Researcher: The target is a GAF domain-containing protein from Bacillaceae, and the binder is a 90-residue minibinder.

Target sequence: MARSIQRMIENIKEKYALDFVAVTNVYMQPYETNLRWEYAVGNIGERFKRIVLKSGKGIAGIVYKTGKPMHVENTEEAFTDDMLFNYPIIVSEKIKSMCAIPLYEQNRVKGVVLLGFREKDKMTIELYDKILGNIEADFQYIYHKEMVTK

Starting design: SGLTPEEEAKARRYLKVFREALKSENYDVSDEEVEKILDKLRELGDFSIKALIDVLMEFLVEVAAGEKDYTFDQFLDQFPYQMEKAIAEQ

Predicted complex (target, then binder):
Amino acid sequence: MARSIQRMIENIKEKYALDFVAVTNVYMQPYETNLRWEYAVGNIGERFKRIVLKSGKGIAGIVYKTGKPMHVENTEEAFTDDMLFNYPIIVSEKIKSMCAIPLYEQNRVKGVVLLGFREKDKMTIELYDKILGNIEADFQYIYHKEMVTK
Amino acid sequence: SGLTPEEEAKARRYLKVFREALKSENYDVSDEEVEKILDKLRELGDFSIKALIDVLMEFLVEVAAGEKDYTFDQFLDQFPYQMEKAIAEQ
């Protein structure tokens, strides 16, 4: 039986004692890439899932475009109040520390995962490094399953 | 009691950024519509910039999600209630 993305993020949330995990779905078209936060665990609401994010827009769009992870120990220091309109997931889910990591398959970014706490300074550099070192193993089953069972 | 000059200046700054974010979603907000939001803020007996950001973000999310049936007039109708709710949740 194949594991779902939803089951996998539930396991990740427990493994790292996170408050919140979300994963994008990527709508790959020959001429368009759109992202949406489709899967979440520990979420307060659902409204952030309704936003369509293009490459370079929002946390997901930035990480997707750059292929570079993001790490923020204190969102209130990293994002001024006026920048928060660019990051609705941070506001709506009250995220105070976080990382966002590109998910690769075959050297292409296929999604973005956001891992967060509702307290500042909990996504320490030590925890972030640990998550980065394990992320491929944590997600590999889901990518193989989604690509094979279409 | 209305807004202090500092509160009004702050609200105008965030409404400018909100309007720019909506414009990036192909949603235009007129100067008149901005003034309508300010009028409703002045009528409230309490002001919170954090509550204002939360309420504006909810509308931005609806626009960004492509909800055609949610109009600016409907947002304005609900705005005082949503502000009071957001303030109470702090």

How does this design sit on the target?

Modeller: The structures here are computed, so every effect on binding is a prediction rather than a measurement. The binder uses its first and third helices. Its Val17, Phe18, Leu56, Met57 and Leu60 gather around target Phe85, and Met57 also reaches target Pro88 and Val91. Binder Val61 and Ala64 lie against target Ile51.

Polar contacts accompany this hydrophobic patch. Binder Tyr14 hydrogen-bonds to target Asp81, while salt bridges join binder Glu58 to target Arg47, binder Glu62 and Glu67 to target Arg50, and binder Glu25 to target Lys57.

Researcher: With the starting design as the running best, what does the binder mutation Ala65Met do?

Modeller: It is predicted to be damaging. Ala65, at the end of helix 3, rests against target Arg50. Methionine may be too long for that spot, but the variant cannot be placed reliably on the target, so crowding is only an inference.

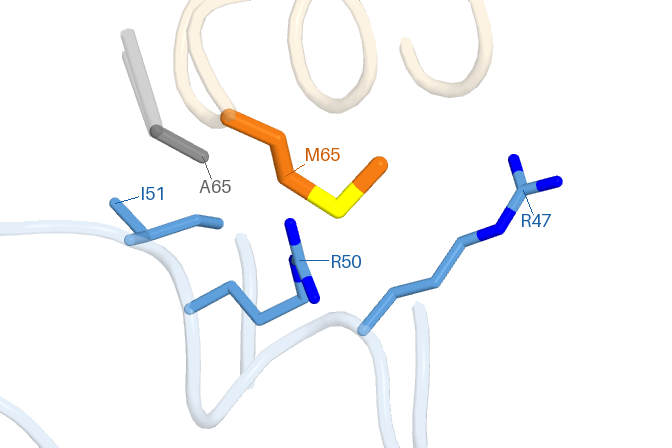
Ala65Met near target Arg47, Arg50 and Ile51, with the old side chain gray, the new one orange and target residues blue. Dashes in these pictures mark polar contacts in a single prediction; the discussion ignores those that don't recur across predictions.

Researcher: What about Leu56Ile, in the same helix?

Modeller: This step is also predicted to be damaging. Leu56 is one of the side chains surrounding target Phe85. Isoleucine is just as hydrophobic but branches nearer the backbone, which may suit the ring or the helix less well. There is no dependable model of the new contacts to confirm that.

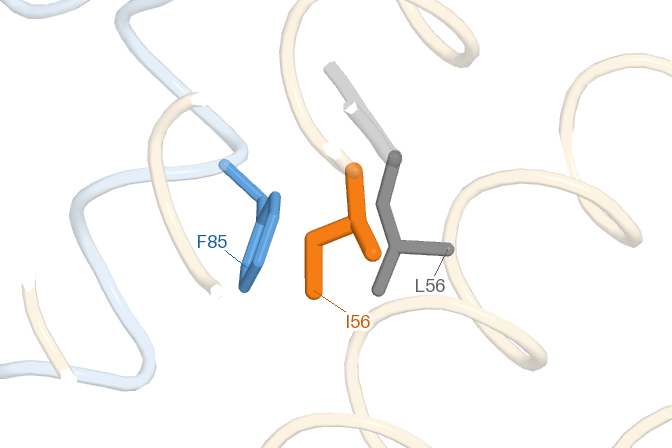
Leu56Ile beside target Phe85.

Researcher: How does Tyr14Glu fare in helix 1?

Modeller: The prediction is that it is damaging. Tyrosine both lies against target Asp81 and hydrogen-bonds to it. Where the glutamate would settle is uncertain, but a negative charge so close to target Asp81 and Asp82 is likely to be repelled.

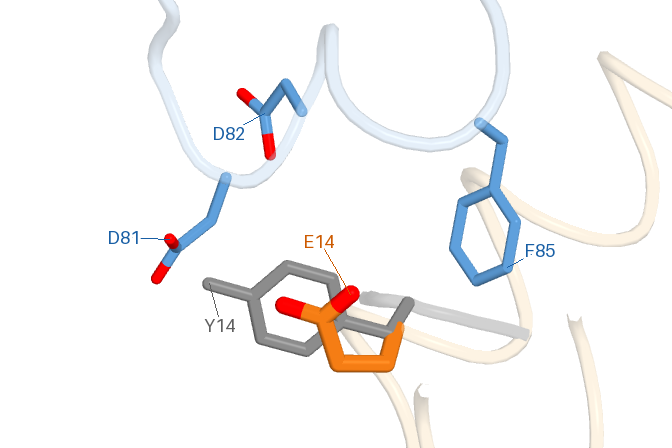
Tyr14Glu with target Asp81, Asp82 and Phe85.

Researcher: And Ile53Gln, in helix 3?

Modeller: It is predicted to be damaging. Ile53 only grazes target Asp81, Phe85 and Val91, and the variant has no trustworthy placement, so the contacts explain little. A polar amide may be a poor neighbor for the edge of a hydrophobic patch.

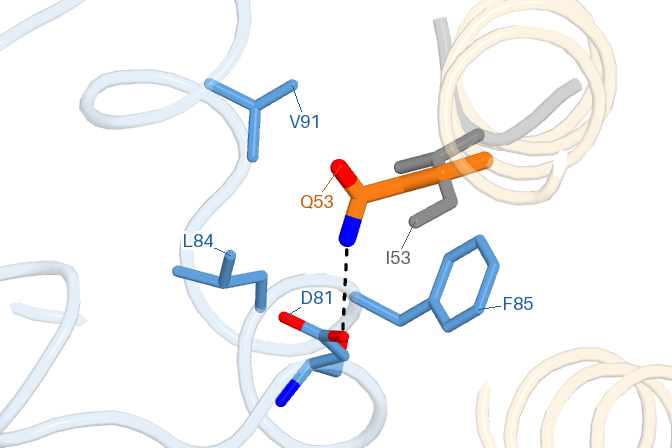
Ile53Gln with target Asp81, Leu84, Phe85 and Val91.

Researcher: What happens with Val61Glu?

Modeller: That mutation is expected to be damaging. Val61, in helix 3, sits against target Arg47 and Ile51. Glutamate could in principle pair with the arginine, but no clear bound arrangement emerges. It probably serves the isoleucine less well than a compact nonpolar side chain does.

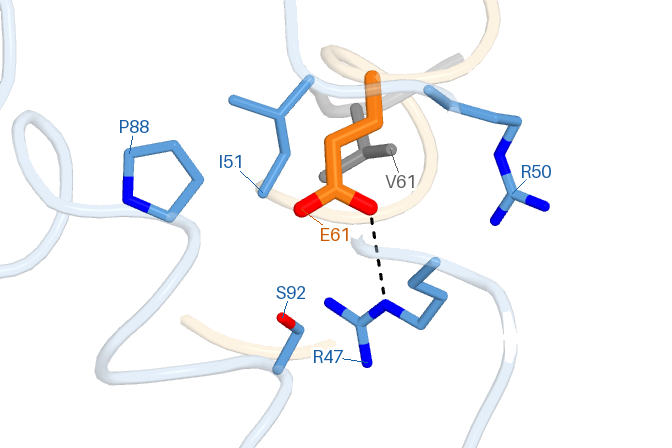
Val61Glu among target Arg47, Arg50, Ile51, Pro88 and Ser92.

Researcher: What does Glu58Trp do, one turn back along the helix?

Modeller: It is predicted to be damaging. Glu58 lies along target Arg47 and forms a salt bridge with it. Tryptophan can stack on arginine but cannot offset its charge. Losing the charge pair is a plausible cause, though the variant's position on the target is unresolved.

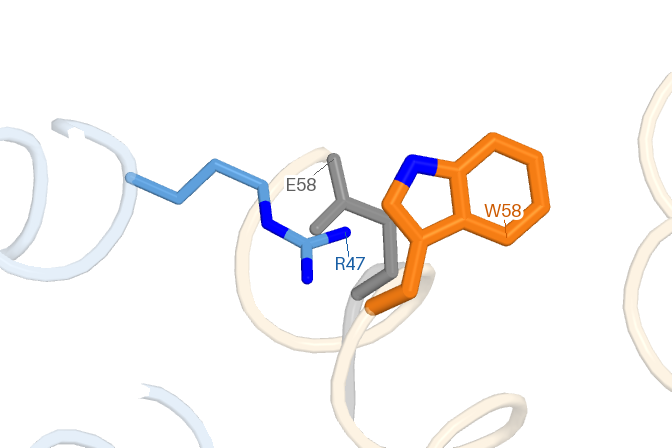
Glu58Trp beside target Arg47.

Researcher: And Phe18Leu, in helix 1?

Modeller: This too is predicted to be damaging. Phe18 meets target Phe85, one aromatic side chain against another. Leucine stays hydrophobic but gives up the broad, flat ring. I infer that the shape matters, since the leucine complex is too uncertain to inspect.

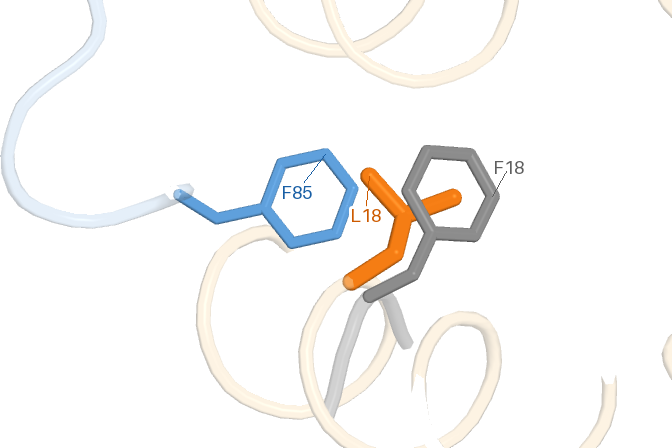
Phe18Leu beside target Phe85.

Researcher: How does Ala64Met fare, near the end of helix 3?

Modeller: It is predicted to be strongly advantageous, and it becomes the running best. Both residues touch target Ile51, but the long, flexible methionine probably covers hydrophobic surface that alanine leaves open.

Other parts of helix 3 engage as well. Binder Asp54 gains a backbone hydrogen bond with target Arg47, binder Met57 now touches that arginine, and binder Glu58 gains a salt bridge to target Arg50. The bridge between binder Glu25 and target Lys57 is lost.

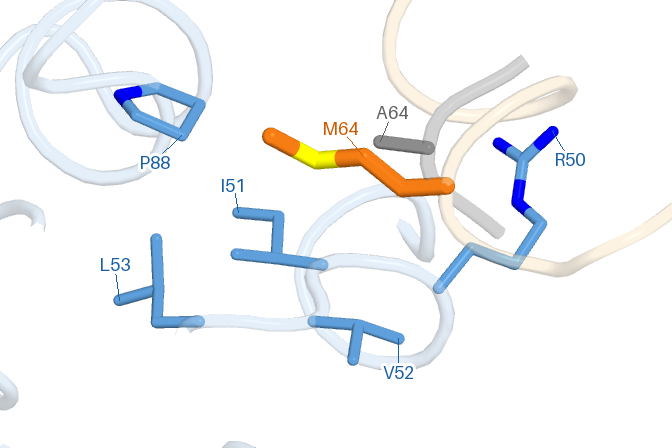
Ala64Met with target Arg50, Ile51, Val52, Leu53 and Pro88.

Researcher: With Met64 carried forward, what does Met57Tyr do?

Modeller: It is predicted to be severely damaging. Met57, in the middle of helix 3, touches target Arg47, Phe85, Pro88 and Val91. A flexible chain can bend among those neighbors, whereas a rigid ring with a polar tip probably cannot. The tyrosine variant gives no reliable complex in which to check this.

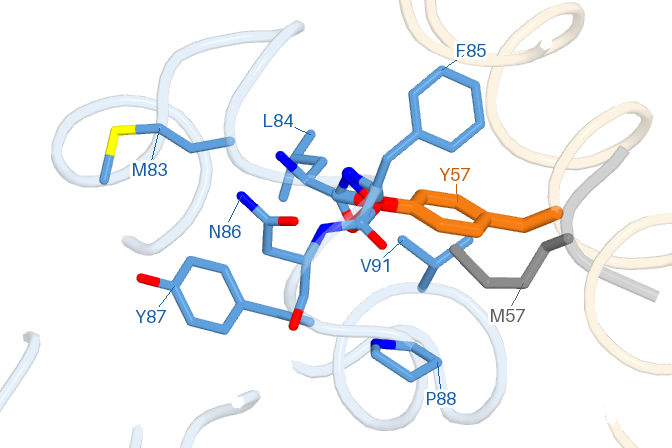
Met57Tyr with target residues including Leu84, Phe85, Pro88 and Val91.

Researcher: What about Val17Gly, in helix 1?

Modeller: This step is predicted to be advantageous, so Gly17 joins Met64 in the running best. Valine rests on target Asp82 and Phe85, which glycine hardly reaches. However, binder Tyr14 and Ala21 now meet target Phe85, and binder Glu25 pairs with target Lys54, while the backbone hydrogen bond between binder Asp54 and target Arg47 disappears.

Glycine usually destabilizes a helix. Here, removing the side chain may let its neighbors settle closer to the target's ring.

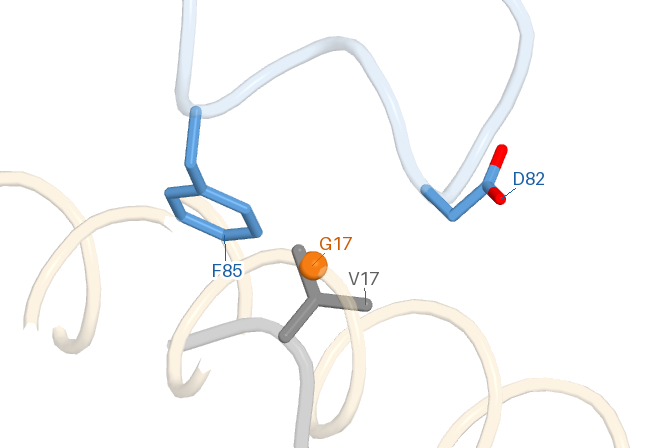
Val17Gly beside target Asp82 and Phe85.

Researcher: On that background, how does Val61Tyr do?

Modeller: It is predicted to be damaging. Valine now touches target Arg47, Arg50 and Ile51, and tyrosine keeps the arginines but loses the isoleucine. Binder Met57, Met64 and Ala65 also lose their contacts with target Arg47, Pro88 and Arg50, respectively. The large ring may prop the helix away. Together with the glutamate result, this suggests a site for something small and nonpolar.

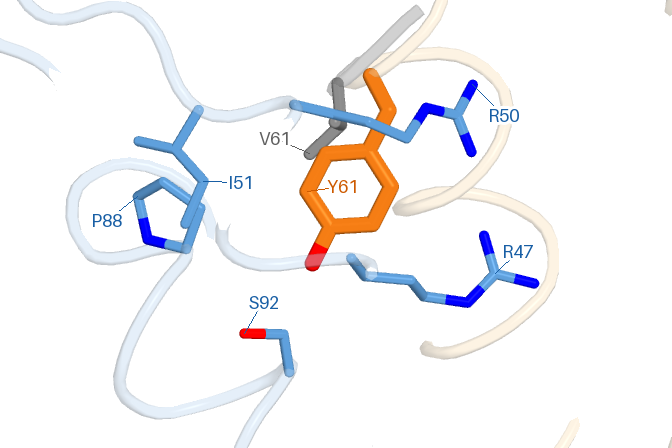
Val61Tyr among target Arg47, Arg50, Ile51, Pro88 and Ser92.

Researcher: And Ile53Tyr?

Modeller: The prediction is that it is damaging. Isoleucine only brushes target Leu84, Phe85 and Val91, whereas tyrosine presses against them and hydrogen-bonds to the Leu84 backbone. Binder Lys16 also gains a salt bridge to target Asp82.

In exchange, binder Tyr14 loses its hydrogen bond to target Asp81, binder Met57 leaves target Val91, and binder Val61 leaves target Ile51. The local gains seem to cost more elsewhere than they are worth.

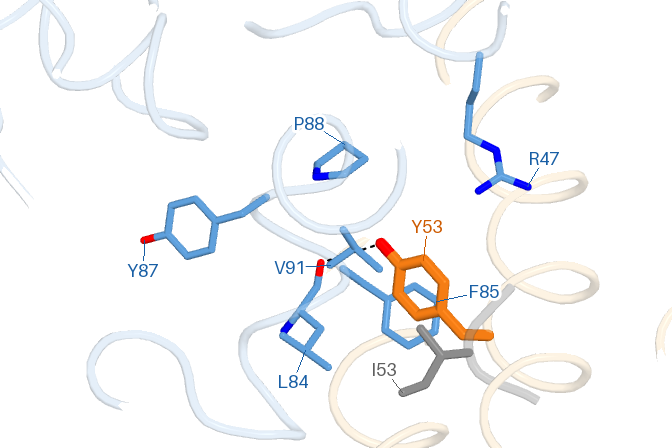
Ile53Tyr with target residues including Leu84, Phe85 and Val91.

Researcher: What happens with Met64Ile?

Modeller: It is predicted to be severely damaging. In the running best, Met64 spans target Ile51 and Pro88. Isoleucine loses both and touches target Val52 instead. Binder Ser24 gains a hydrogen bond to target Lys57, while binder Glu25 loses its bridge to target Lys54. Since alanine and isoleucine both fall well short of methionine, reach probably matters here as well as hydrophobicity.

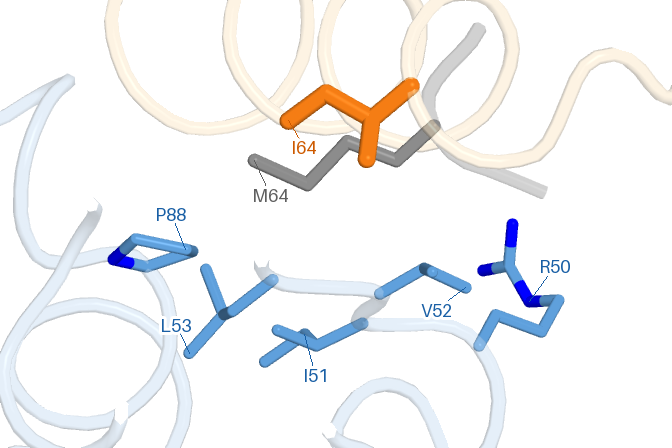
Met64Ile with target Arg50, Ile51, Val52, Leu53 and Pro88.

Researcher: What does Tyr14Ile do?

Modeller: It is predicted to be advantageous, and the running best now carries Ile14, Gly17 and Met64. Isoleucine keeps the tyrosine's contacts with target Asp81 and Phe85, but gives up target Leu84 and the hydrogen bond to Asp81. Binder Arg13 also loses a salt bridge to that aspartate.

Meanwhile, binder Ile49 and Ile53 close in on target Asp81, and binder Lys50 pairs with target Glu76. A smaller, uncharged residue may let helix 3 approach without the repulsion expected of glutamate.

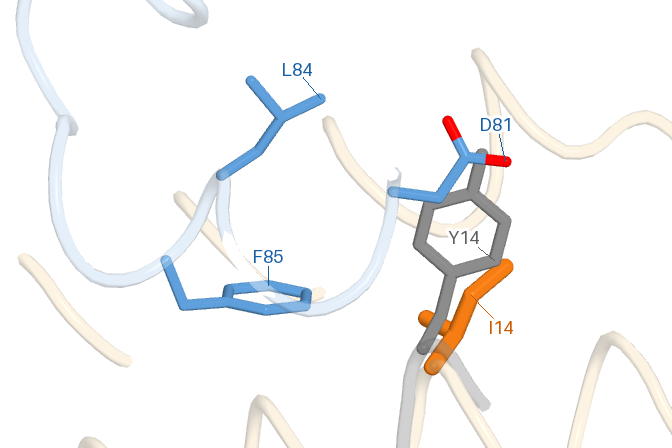
Tyr14Ile with target Asp81, Leu84 and Phe85.

Researcher: How about Ala21Ile, further along helix 1?

Modeller: That is expected to be damaging. Either side chain touches target Phe85, but with isoleucine the contact between binder Val61 and target Ile51 is lost. Extra bulk on helix 1 may shift the binder enough to loosen helix 3.

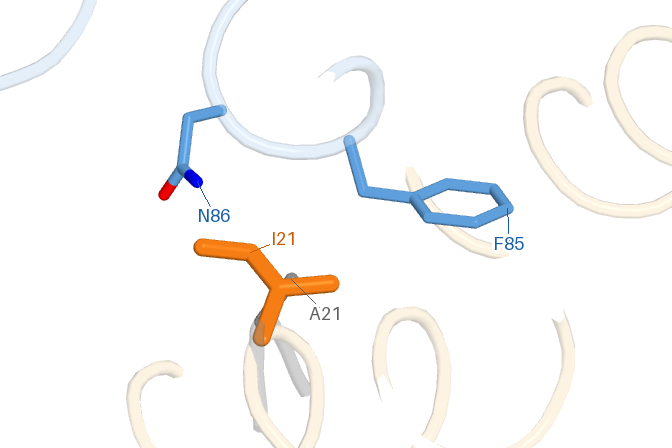
Ala21Ile beside target Phe85 and Asn86.

Researcher: And Glu58Asp?

Modeller: It is predicted to be tolerated, with essentially no change, so the running best keeps Glu58. The shorter aspartate still forms the salt bridge to target Arg47, and binder Glu67, in a loop, gains one to target Arg50. Set beside the tryptophan result, this suggests that negative charge matters more here than exact length.

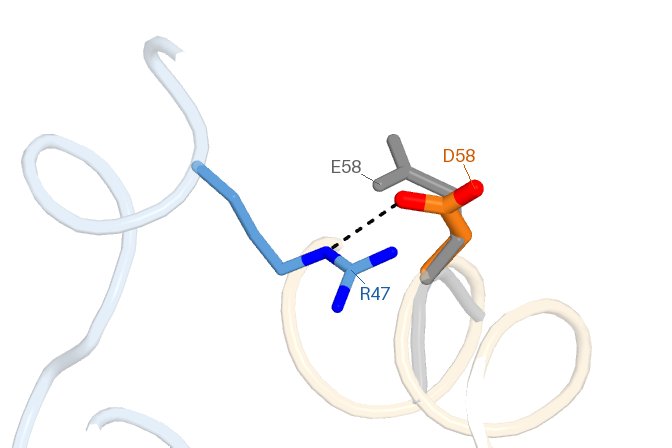
Glu58Asp beside target Arg47.

Researcher: What happens with Phe18Asn?

Modeller: This mutation is predicted to be severely damaging. Phenylalanine simply lies against target Phe85. Asparagine hydrogen-bonds to the backbone of target Asp81, Leu84 and Phe85, makes a backbone-to-backbone bond with Asp82, and touches Asp82, Met83 and Phe85. Binder Lys10 also pairs with target Asp81, and binder Leu22 meets target Phe85.

Yet binder Ile14 leaves target Phe85, binder Ile49 leaves target Asp81, and binder Lys50 loses target Glu76. Polar groups must shed water to bond at an interface, so the new bonds may not repay the loss of the ring, which leucine also fails to replace.

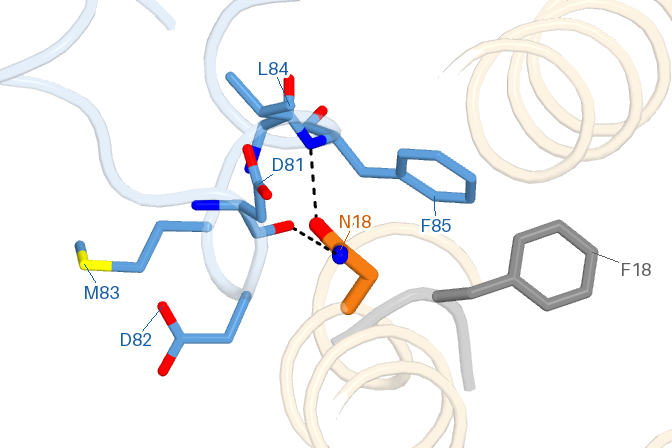
Phe18Asn with target Asp81, Asp82, Met83, Leu84 and Phe85.

Researcher: How does Ile53Leu fare?

Modeller: It is predicted to be damaging. Ile53 now sits against target Asp81, Leu84, Phe85 and Val91, and leucine keeps only Asp81 and Phe85. Moving the branch appears to cost hydrophobic contact. With glutamine and tyrosine also faring worse, the position seems to prefer isoleucine's particular shape.

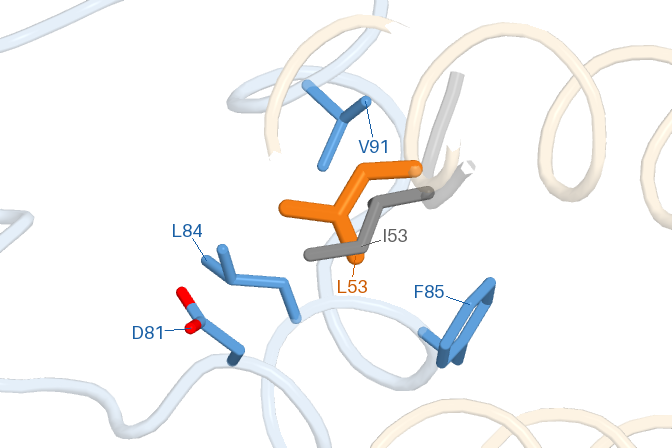
Ile53Leu with target Asp81, Leu84, Phe85 and Val91.

Researcher: Which design is best overall?

Modeller: The one carrying Tyr14Ile, Val17Gly and Ala64Met. Together they are predicted to be strongly advantageous over the start, and the interface is modelled with confidence.

Its sequence is: SGLTPEEEAKARRILKGFREALKSENYDVSDEEVEKILDKLRELGDFSIKALIDVLMEFLVEVMAGEKDYTFDQFLDQFPYQMEKAIAEQ

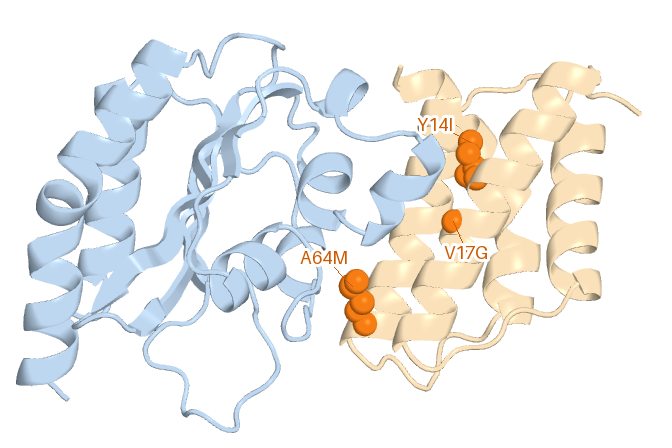
The whole final complex, with the target pale blue, the binder pale orange and the side chains that differ from the start as orange spheres.

Researcher: So what does this target want from a binder?

Modeller: The predictions favor a close hydrophobic fit around target Phe85, supplied by binder Ile14, Phe18, Ile53, Leu56, Met57 and Leu60. They prefer an aromatic ring at 18, isoleucine at 14 and 53, leucine at 56 and flexible methionine at 57, with small residues at 17 and 21. Around target Ile51, they favor the binder's compact Val61, a long Met64 that also reaches target Pro88, and a small Ala65. An acid at binder position 58 suits target Arg47. Binder Asp54, Glu62 and Lys50 pair with target Arg47, Arg50 and Glu76, respectively, although no mutation tests those positions or Leu60.

The predictions argue against negative charge at binder positions 14 and 61, added bulk at 21 and 65, and large rings at 53, 57, 58 and 61. They also disfavor exchanging leucine and isoleucine at 53 or 56, and trading well-fitted hydrophobic contacts for extra hydrogen bonds.